# Nanobody edits against an OmpA-like domain from *Epilithonimonas hispanica*

A tyrosine on an exposed loop is the landmark of this site: a broad aromatic ring with a polar edge, next to a helical surface rich in asparagine, acid and lysine. It belongs to the target, an OmpA-like domain-containing protein from *Epilithonimonas hispanica*. The binder is a nanobody. Structures and outcomes alike were computed, by modelling each complex and judging its interface; nothing here was measured.

Target sequence: MEETTCGKPINLKNIHYDLDKYFIREDAKAELNKMVQFMKDNPNVKVELSSHTDSRASDDYNKILSQNRANAAVDYLVSKGIDKARLKPVGYGETQLLNKCSNDVNCNEQQHQINRRTEMKVICP

Starting binder sequence: QVQLVESGGGLVQPGRSLRLSCAASGYISSSDVMAWYRQAPGKQRELVASILDGYEAVYADSVKGRFTISRDNGKNTVYLQMNSLKPEDTAVYYCNVFLKDYWGQGTQVTVSS

Co-folded model of the target and the binder:
């Protein structure tokens, strides 16, 4: 019987979003299904879903969009039988970019796509 | 194929309250995010608040603590309770399904002495 999982890495990728979208893309569902199975196998685990935008809109818009991205990811996991109390959706807007593509930098669409993401992290008790 | 009708606007003095309603015709899923927007003269339309059933509402910083979005799926209606109104809240207010293009005529809110 495997007990864990605090402090043990899980091999899950960030999920990504199209520009100005919060719906869960088909490629993201495969990754979220891995999280579903992980959480079913480890019933004491809680997960934070941290969602982000690229830098190309107002702070208020990006805060609202990112929170709804996180909420949509939680809603997907709940639809697969995960207890909502084990999930914490947090929107960060554009405040945690992974690259140099802030408002003053000329980046291409591929560089902006890197930032349109939700990160999934285990919360240790 | 959703039609949205906003109501409840008016002329009020600063510090007063208004409650806006948004009646929907057509299907809106409980999984849809509903939102309020506003547009002041000469300004771009801006997002004010959003709500998804089962989740905490999210607000623009300029209205947080003063405005409350709520939703009644039984009446197919979304509300915006606006307290402590300021002249800078003067705008036409619109509701919509978040990121959809079902814009109605909106309802005018004017906050003036």
């Amino acid at each position: 019987m495997e007990e864990t999982t605090c402090g043990k890495p899980i091999n899950l990728k960030n999920i990504h979003y199209d520009l100005d979208k919060y719906f869960i893309r088909e490629d993201a569902k495969a990754e979220l299904n891995k999280m579903v199975q992980f959480m079913k196998d480890n019933p004491n685990v809680k997960v934070e879903l941290s969602s982000h935008t690229d830098s190309r809109a107002s702070d208020d818009y990006n805060k609202i969009l990112s929170q709804n991205r996180a909420n949509a990811a939680v809603d997907y996991l709940v639809s697969k039988g995960i207890d909502k109390a084990r999930l914490k959706p947090v929107g960060y807007g554009e405040t945690q970019l992974l690259n140099k593509c802030s408002n003053d930098v000329n980046c291409n669409e591929q560089q902006h796509q890197i930032n349109r993401r939700t990160e999934m992290k285990v919360i240790c008790p | 194929q959703v039609q949205l009708v906003e109501s409840g606007g008016g002329l009020v003095q600063p510090g007063r309250s208004l409650r806006l309603s948004c009646a929907a015709s057509g299907y809106i899923s409980s999984s849809d995010v509903m939102a309020w927007y506003r547009q002041a003269p000469g300004k771009q339309r801006e997002l004010v608040a959003s709500i998804l059933d089962g989740y905490e509402a999210v607000y623009a910083d300029s209205v947080k603590g003063r405005f409350t979005i709520s939703r009644d799926n039984g009446k197919n209606t979304v509300y915006l309770q606006m307290n402590s109104l300021k002249p800078e809240d003067t705008a036409v207010y619109y509701c919509n399904v978040f990121l959809k293009d079902y814009w109605g005529q909106g309802t005018q809110v004017t906050v003036s002495s």

Numbering runs sequentially along each chain, so it will not match standard antibody schemes. The landmark is the target's Y22. In the starting model, the binder's V33 (CDR1), F98 and L99 (both CDR3) rested against it. On the helical side, Y55 in CDR2 had the widest reach, touching the target's N71, V74, D75, K84 and P89, with its side chain hydrogen-bonded to D75. S50 hydrogen-bonded to N68, and L52 lay against N71.

Each trial edited the parent, meaning the best design so far. An edit was carried forward only if the predicted binding improved.

## Trial 1: Y55T + Y59L

For the binder in complex with the target, the Y55T + Y59L variant was predicted to be a strongly affinity-reducing change, so the parent stayed as it was. Y55 had covered five target residues and hydrogen-bonded to D75, while Y59, at the end of CDR2, offered a backbone hydrogen bond to K63. With both edits in place, the modelling gave no dependable placement for either residue. Threonine is much smaller than tyrosine and has no ring, which probably left the surface around D75 poorly covered. The share owed to Y59L is unknown.

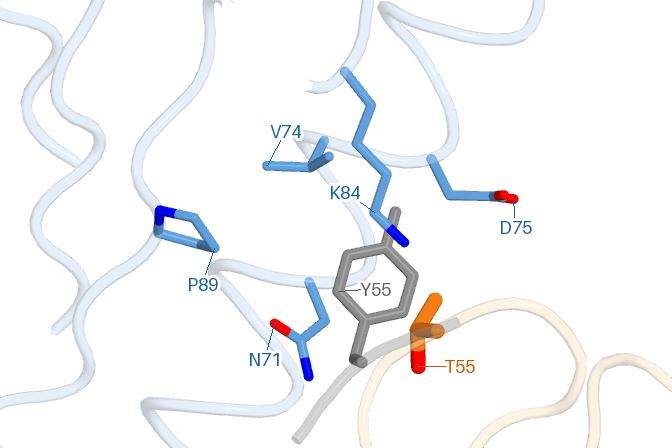
Close-up of Y55T, with the old side chain in gray, the new one in orange and the target's N71, V74, D75, K84 and P89 in blue. The close-ups each come from a single predicted structure, whose polar contacts are dashed; the text counts only contacts that most of the models share.

## Trial 2: Y55N

Predicted outcome of Y55N: it strongly destabilized the complex with the target. The parent was kept. This edit stood alone, so the loss belongs to position 55. Asparagine is polar and can hydrogen-bond, yet the model could not place it reliably among N71, V74, D75, K84 and P89. The likely reason is size: asparagine cannot replace the broad contact of an aromatic ring, and polarity alone did not make up for it.

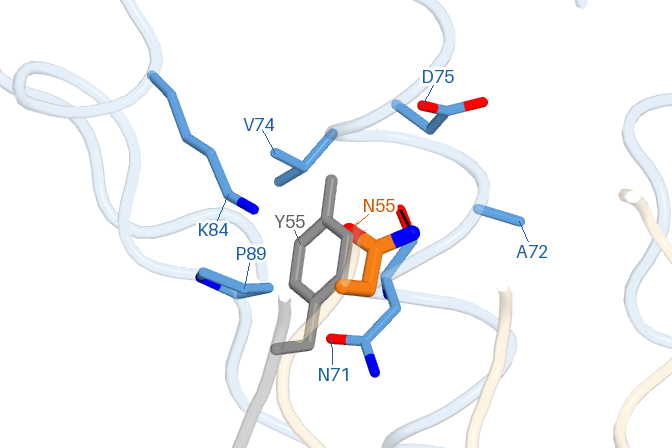
Close-up of Y55N beside the target's N71, A72, V74, D75, K84 and P89.

## Trial 3: G54Q + Y55K

Summary line: G54Q + Y55K and binding to the target. Predicted direction: downward, by a wide margin. The parent did not change. G54 had made a backbone hydrogen bond to the target's K84, and its neighbor Y55 had covered the surface around D75. Neither replacement settled into a trustworthy position. Lysine could in principle suit the acidic D75, but it lacks a ring and brings a positive charge close to K84, which may have counted against it. The two edits were not separated.

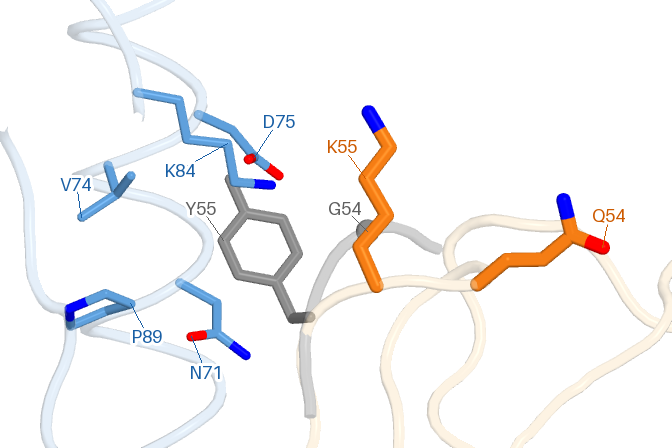
Close-up of Y55K and G54Q beside the target's N71, V74, D75, K84 and P89.

## Trial 4: Y55F

For the binder in complex with the target, the Y55F variant was predicted to be an affinity-enhancing change, and F55 was carried into the parent. Phenylalanine kept the contacts with N71, V74, D75, K84 and P89 but gave up both hydrogen bonds to D75. Elsewhere, the backbone of V33 gained a hydrogen bond to Y22. The result suggests that the aromatic ring mattered more here than the hydroxyl. The contacts do not fully explain why the design improved rather than merely held level.

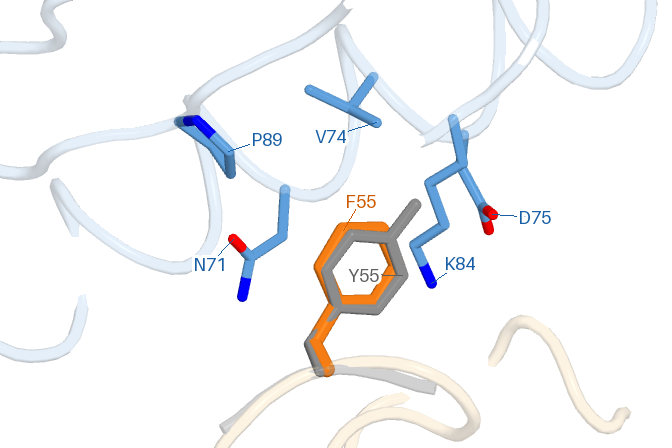
Close-up of Y55F beside the target's N71, V74, D75, K84 and P89.

## Trial 5: L52F + F55Y

Predicted outcome of L52F + F55Y: it stabilized the complex with the target. Both edits were carried forward, which returned position 55 to its original tyrosine and left L52F as the only difference from the start. L52 had touched only N71; F52 reached N71, A72 and D75. Y55 kept its five neighbors and regained a side-chain hydrogen bond to D75, while F98 gained contact with I64. A larger aromatic side chain at 52 probably covered more of the helical surface. This trial alone does not divide the gain between the two edits.

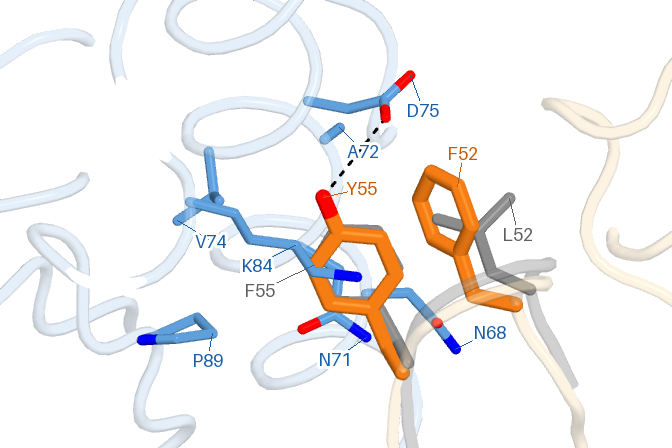
Close-up of F55Y and L52F beside the target's N68, N71, A72, V74, D75, K84 and P89.

## Trial 6: L99D

Summary line: L99D and binding to the target. Predicted direction: none. With no clear gain, the parent kept L99. This CDR3 leucine had rested against D20, K21 and Y61 of the target. Aspartate, shorter and charged, kept only marginal contact with the same three residues. That so much contact could go at so little cost suggests the leucine had contributed little. Its greasy side chain may have been a modest match for a patch containing both an acid and a lysine.

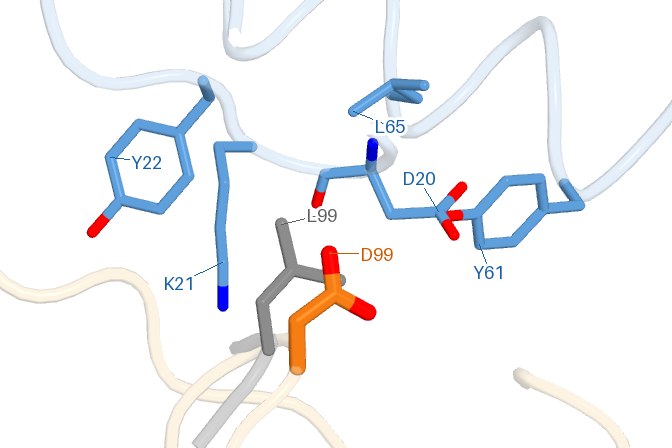
Close-up of L99D beside the target's D20, K21, Y22, Y61 and L65.

## Trial 7: S50D + Y55F

For the binder in complex with the target, the S50D + Y55F variant was predicted to be a strongly affinity-reducing change. The parent kept S50 and Y55. S50 had hydrogen-bonded to N68, and Y55 had held its usual place around D75; neither new side chain was modelled with confidence. Phenylalanine at 55 had been favorable earlier, when position 52 was still leucine, so suspicion leans toward S50D, which puts a larger, charged group where a small neutral one had fitted. The changed background leaves that unproven.

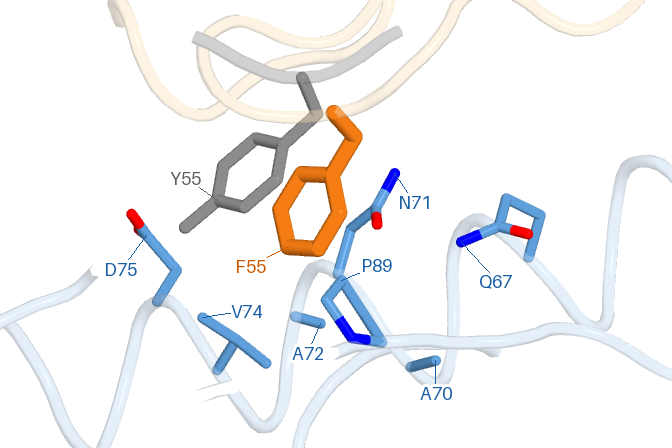
Close-up of Y55F, laid onto the earlier design's pose, beside the target's Q67, A70, N71, A72, V74, D75 and P89.

## Trial 8: D32N + Y55L

Predicted outcome of D32N + Y55L: it strongly destabilized the complex with the target. Neither edit was kept. D32, in CDR1, had made only slight contact with Y22, whereas Y55 had five target neighbors and a hydrogen bond to D75. The model gave no reliable position for either replacement. Leucine is hydrophobic but has neither the aromatic ring nor the hydroxyl of tyrosine, a plausible reason for the loss. Any effect of D32N remains hidden behind it.

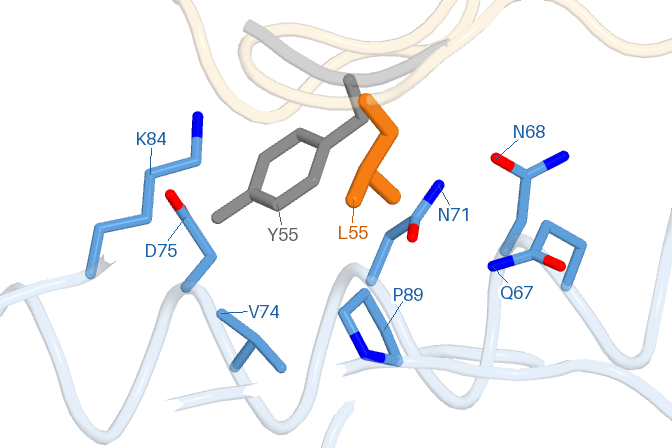
Close-up of Y55L, laid onto the earlier design's pose, beside the target's Q67, N68, N71, V74, D75, K84 and P89.

## Trial 9: S31R + L99S

Summary line: S31R + L99S and binding to the target. Predicted direction: upward. Both edits joined the parent. S31, in CDR1, had only grazed Y22 and D75. R31 lay against D75 and formed a salt bridge with it, and its backbone hydrogen-bonded to Y22. At 99, serine exchanged leucine's contacts for a side-chain hydrogen bond to the backbone of D20, a backbone hydrogen bond to K21, and contact with K21 and Y22. F98 lost its contact with I64. Opposite charges at 31 and D75 probably helped, but the trial cannot divide the gain between the edits.

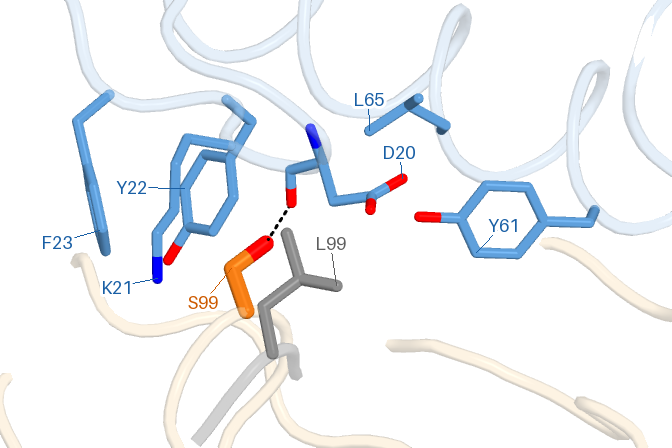
Close-up of L99S beside the target's D20, K21, Y22, F23, Y61 and L65.

## Trial 10: R31L + F52Y

For the binder in complex with the target, the R31L + F52Y variant was predicted to be a strongly affinity-reducing change, and the parent kept R31 and F52. L31 retained the backbone hydrogen bond to Y22 but lost both the contact and the salt bridge with D75. Y52 kept all of F52's neighbors, added N68 and gained a hydrogen bond to D75, yet S50 lost its own bond to N68. Losing the charge pairing at 31 is a reasonable suspect, though the effect of F52Y was not isolated.

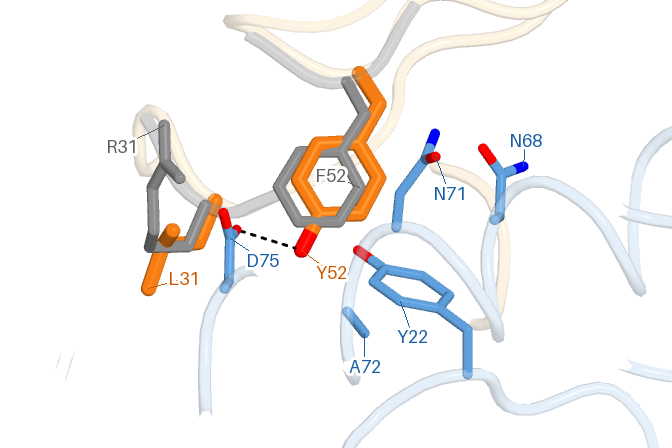
Close-up of F52Y and R31L beside the target's Y22, N68, N71, A72 and D75.

## Trial 11: Y55R + Y59E

Predicted outcome of Y55R + Y59E: it strongly destabilized the complex with the target. The parent was unchanged. Y55 was again hydrogen-bonded to D75 through both its side chain and its backbone, while Y59 by now only brushed I64. Neither R55 nor E59 found a convincing position. Arginine is long and might have paired with D75, but it has no aromatic ring and brings positive charge near K84. That may explain part of the loss; the role of Y59E is unresolved.

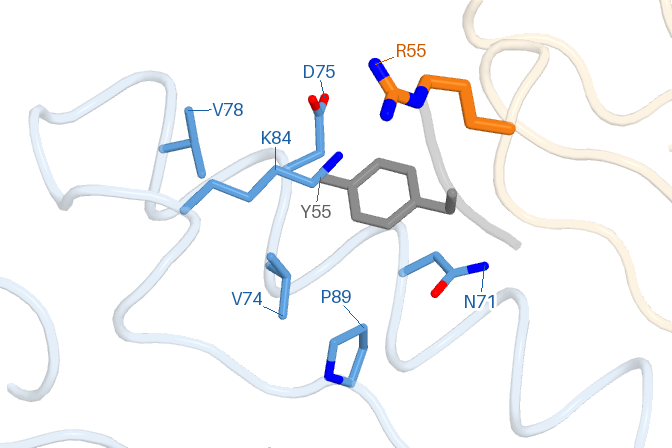
Close-up of Y55R beside the target's N71, V74, D75, V78, K84 and P89.

## Trial 12: F52Y + S99K

Summary line: F52Y + S99K and binding to the target. Predicted direction: downward, by a wide margin. F52 and S99 remained in the parent. Y52 still touched N71, A72 and D75 but lost Y22. K99 touched D20 and hydrogen-bonded to Y61, at the price of serine's hydrogen bonds to D20 and K21. Placing a lysine near the target's own K21 may have been unfavorable. Even so, the contacts do not account for so large a drop, and the edits cannot be told apart.

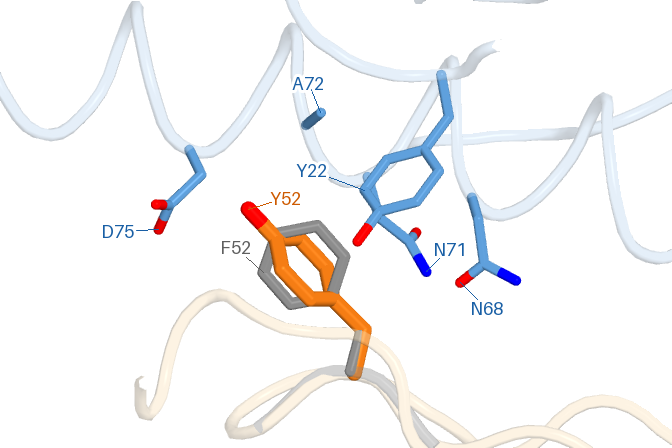
Close-up of F52Y beside the target's Y22, N68, N71, A72 and D75.

## Trial 13: S99R

For the binder in complex with the target, the S99R variant was predicted to be an affinity-reducing change, plainly though not drastically. The parent kept S99. Serine had hydrogen-bonded to D20 and K21 and rested against K21 and Y22. Arginine lost all of that, keeping only faint contact with K21, Y22 and F23. As a single edit, this one can be read directly: a long, positively charged side chain was a poor substitute for a small polar one, probably in part because K21 is also positive.

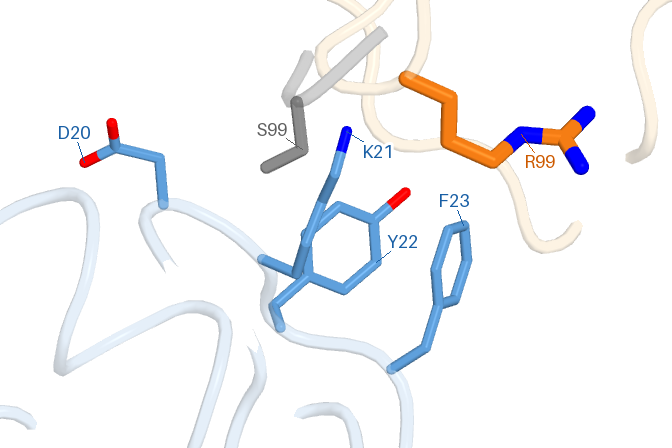
Close-up of S99R beside the target's D20, K21, Y22 and F23.

## Trial 14: F52H + V58Y

Predicted outcome of F52H + V58Y: it strongly destabilized the complex with the target. Both edits were dropped. F52 had spanned Y22, N71, A72 and D75, and V58, later in CDR2, had sat against I64 and Q67. No trustworthy arrangement emerged for either replacement. Histidine is smaller and more polar than phenylalanine, and tyrosine is much bulkier than valine, so either could have disturbed the fit. Nothing in the trial shows which did.

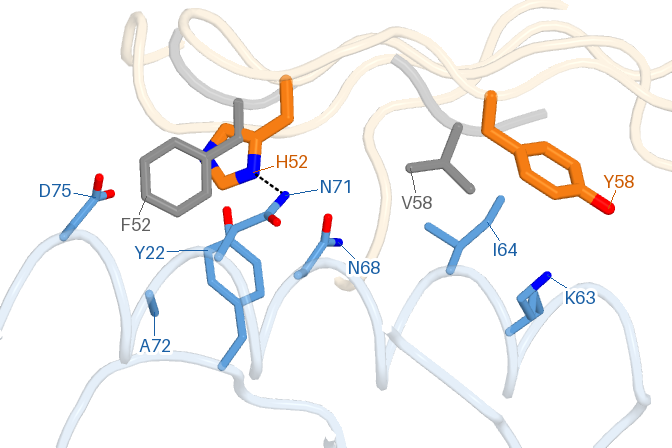
Close-up of F52H and V58Y beside the target's Y22, K63, I64, N68, N71, A72 and D75.

## Trial 15: S50Q + Y55V

Summary line: S50Q + Y55V and binding to the target. Predicted direction: downward, by a wide margin. The parent stood. S50 had supplied a compact hydrogen bond to N68, and Y55 its broad contact and hydrogen bonds around D75. The model placed neither Q50 nor V55 with confidence. Valine is small and has no ring, so it probably left much of tyrosine's surface uncovered. Glutamine is larger than serine and may also have fitted badly, but that was not tested by itself.

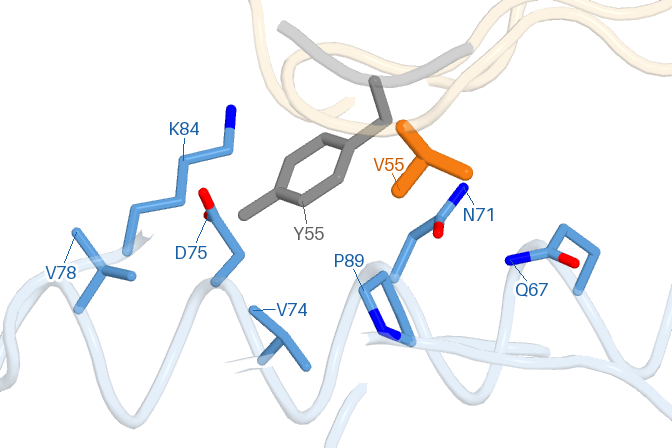
Close-up of Y55V, laid onto the earlier design's pose, beside the target's Q67, N71, V74, D75, V78, K84 and P89.

## Trial 16: Y55M + S99Y

For the binder in complex with the target, the Y55M + S99Y variant was predicted to be a strongly affinity-reducing change, so Y55 and S99 stayed in the parent. M55 still touched N71, V74 and D75 but lost K84, P89 and the hydrogen bonds to D75. Y99 lay against Y22 and F23 without serine's hydrogen bonds to D20 and K21, and R31 lost its contact with D75. Methionine is hydrophobic but not aromatic, which may be why it covered less. The damage cannot be divided between the two positions.

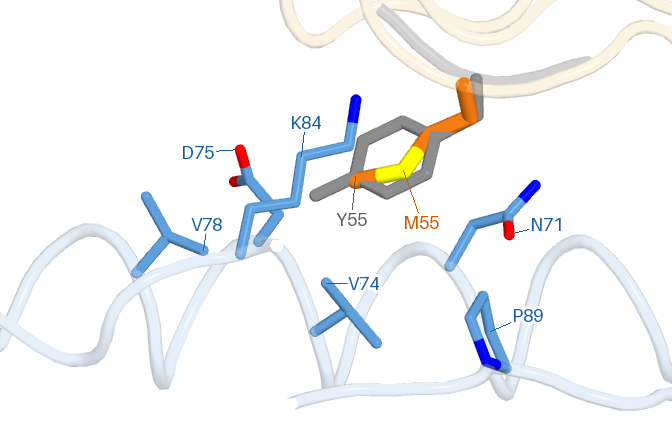
Close-up of Y55M beside the target's N71, V74, D75, V78, K84 and P89.

## Trial 17: D32F + Y55T

Predicted outcome of D32F + Y55T: it strongly destabilized the complex with the target. The parent was retained. D32 had only light contact with Y22, so a phenylalanine there might have been expected to meet the ring more fully, but neither F32 nor T55 was placed reliably. Threonine had already accompanied a large predicted loss at 55, and its small size again offers a likely reason. Whether F32 helped or harmed cannot be read from this pair.

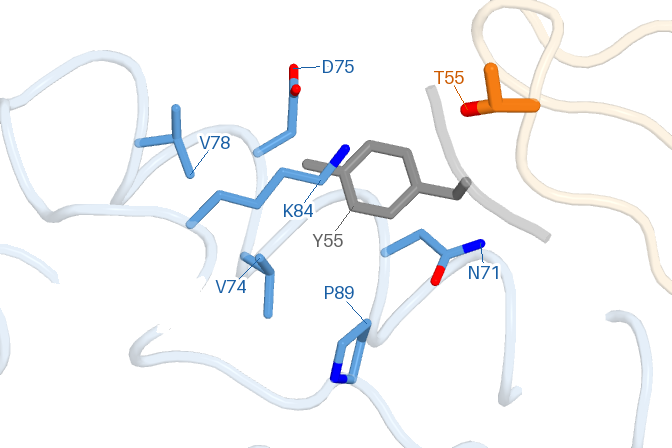
Close-up of Y55T, laid onto the earlier design's pose, beside the target's N71, V74, D75, V78, K84 and P89.

## Trial 18: V58I + S99D

Summary line: V58I + S99D and binding to the target. Predicted direction: downward, by a clear but not extreme margin. The parent kept V58 and S99. I58 held the same neighbors as valine, I64 and Q67. D99 kept the backbone hydrogen bond to K21 and the contacts with K21 and Y22, but lost the side-chain bond to the backbone of D20. R31 also lost its backbone bond to Y22, and F98 its contact with Y61. An acid close to D20 may have been unwelcome, although V58I could have contributed.

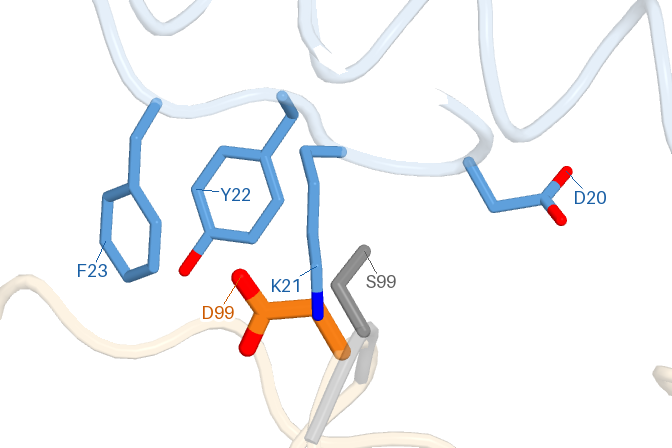
Close-up of S99D beside the target's D20, K21, Y22 and F23.

## Trial 19: R31V + D32Y

For the binder in complex with the target, the R31V + D32Y variant was predicted to be a strongly affinity-reducing change, and neither edit was adopted. R31 had joined D75 through a salt bridge and Y22 through a backbone hydrogen bond, while D32 had only skimmed Y22. The model fixed neither replacement in a dependable position. Valine carries no charge, so it could not have kept the pairing with D75, a likely part of the loss. D32Y may have added to it.

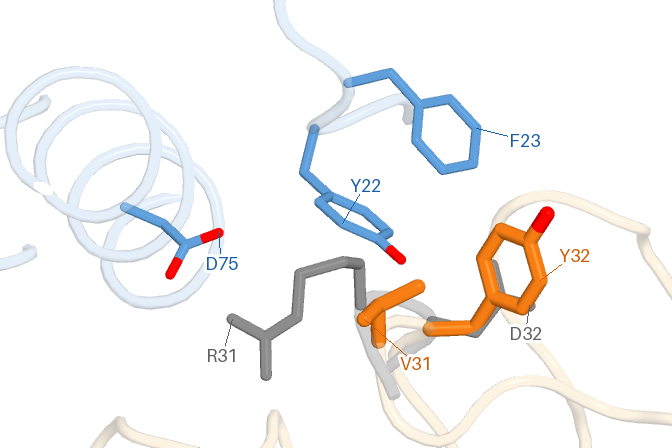
Close-up of R31V and D32Y, laid onto the earlier design's pose, beside the target's Y22, F23 and D75.

## The best design and what this target wants

The overall best was the parent set in trial 9, which differs from the start by S31R, L52F and L99S. It was predicted to bind far better than the starting design, with a confidently modelled interface.

Final binder sequence: QVQLVESGGGLVQPGRSLRLSCAASGYISSRDVMAWYRQAPGKQRELVASIFDGYEAVYADSVKGRFTISRDNGKNTVYLQMNSLKPEDTAVYYCNVFSKDYWGQGTQVTVSS

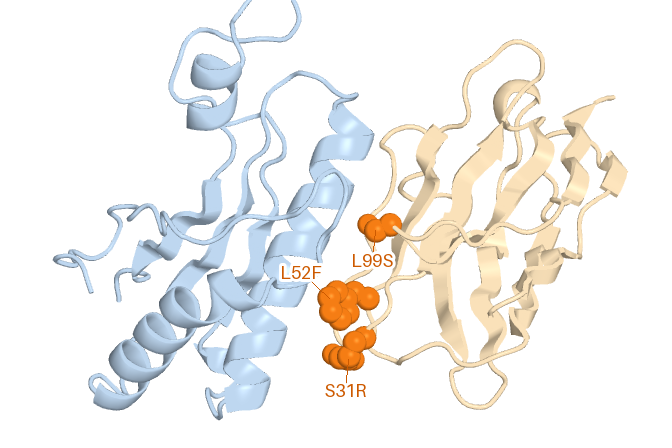
The whole final complex, with the target in pale blue, the binder in pale orange and the side chains that differ from the start as orange spheres.

The predictions favored an aromatic residue at binder position 55, facing the target's N71, V74, D75, K84 and P89. Tyrosine served in the best design, and phenylalanine improved on the start when tried alone. Asparagine failed alone; threonine, lysine, leucine, arginine, valine and methionine all failed in company. Small, charged or non-aromatic side chains are best avoided there.

Phenylalanine was favored at 52, against Y22, N71, A72 and D75. Its benefit over leucine can be inferred from two successive gains that ended with position 55 back at tyrosine. Tyrosine and histidine at 52 appeared only in failing pairs, so the case against them is weaker.

At 31, arginine suited the acidic D75, and both uncharged replacements, leucine and valine, came with large predicted losses, though always beside another edit. At 99, near D20 and K21, a small polar serine looked best. Arginine was worse by itself, while lysine, tyrosine and aspartate fared badly in pairs; aspartate had been neutral in place of leucine.

Serine at 50, bonded to N68, and valine at 58, against I64 and Q67, are sensible to keep, since every trial that changed them lost ground, although never with that edit alone. The same caution applies to G54 and its backbone bond to K84. Around them, V33 and F98 met Y22, and L47 lay against Y61 and I64; none of these three was tested. In short, the predictions favor aromatic cover over the helix, a positive charge facing D75, and a small polar residue beside the D20–K21 loop.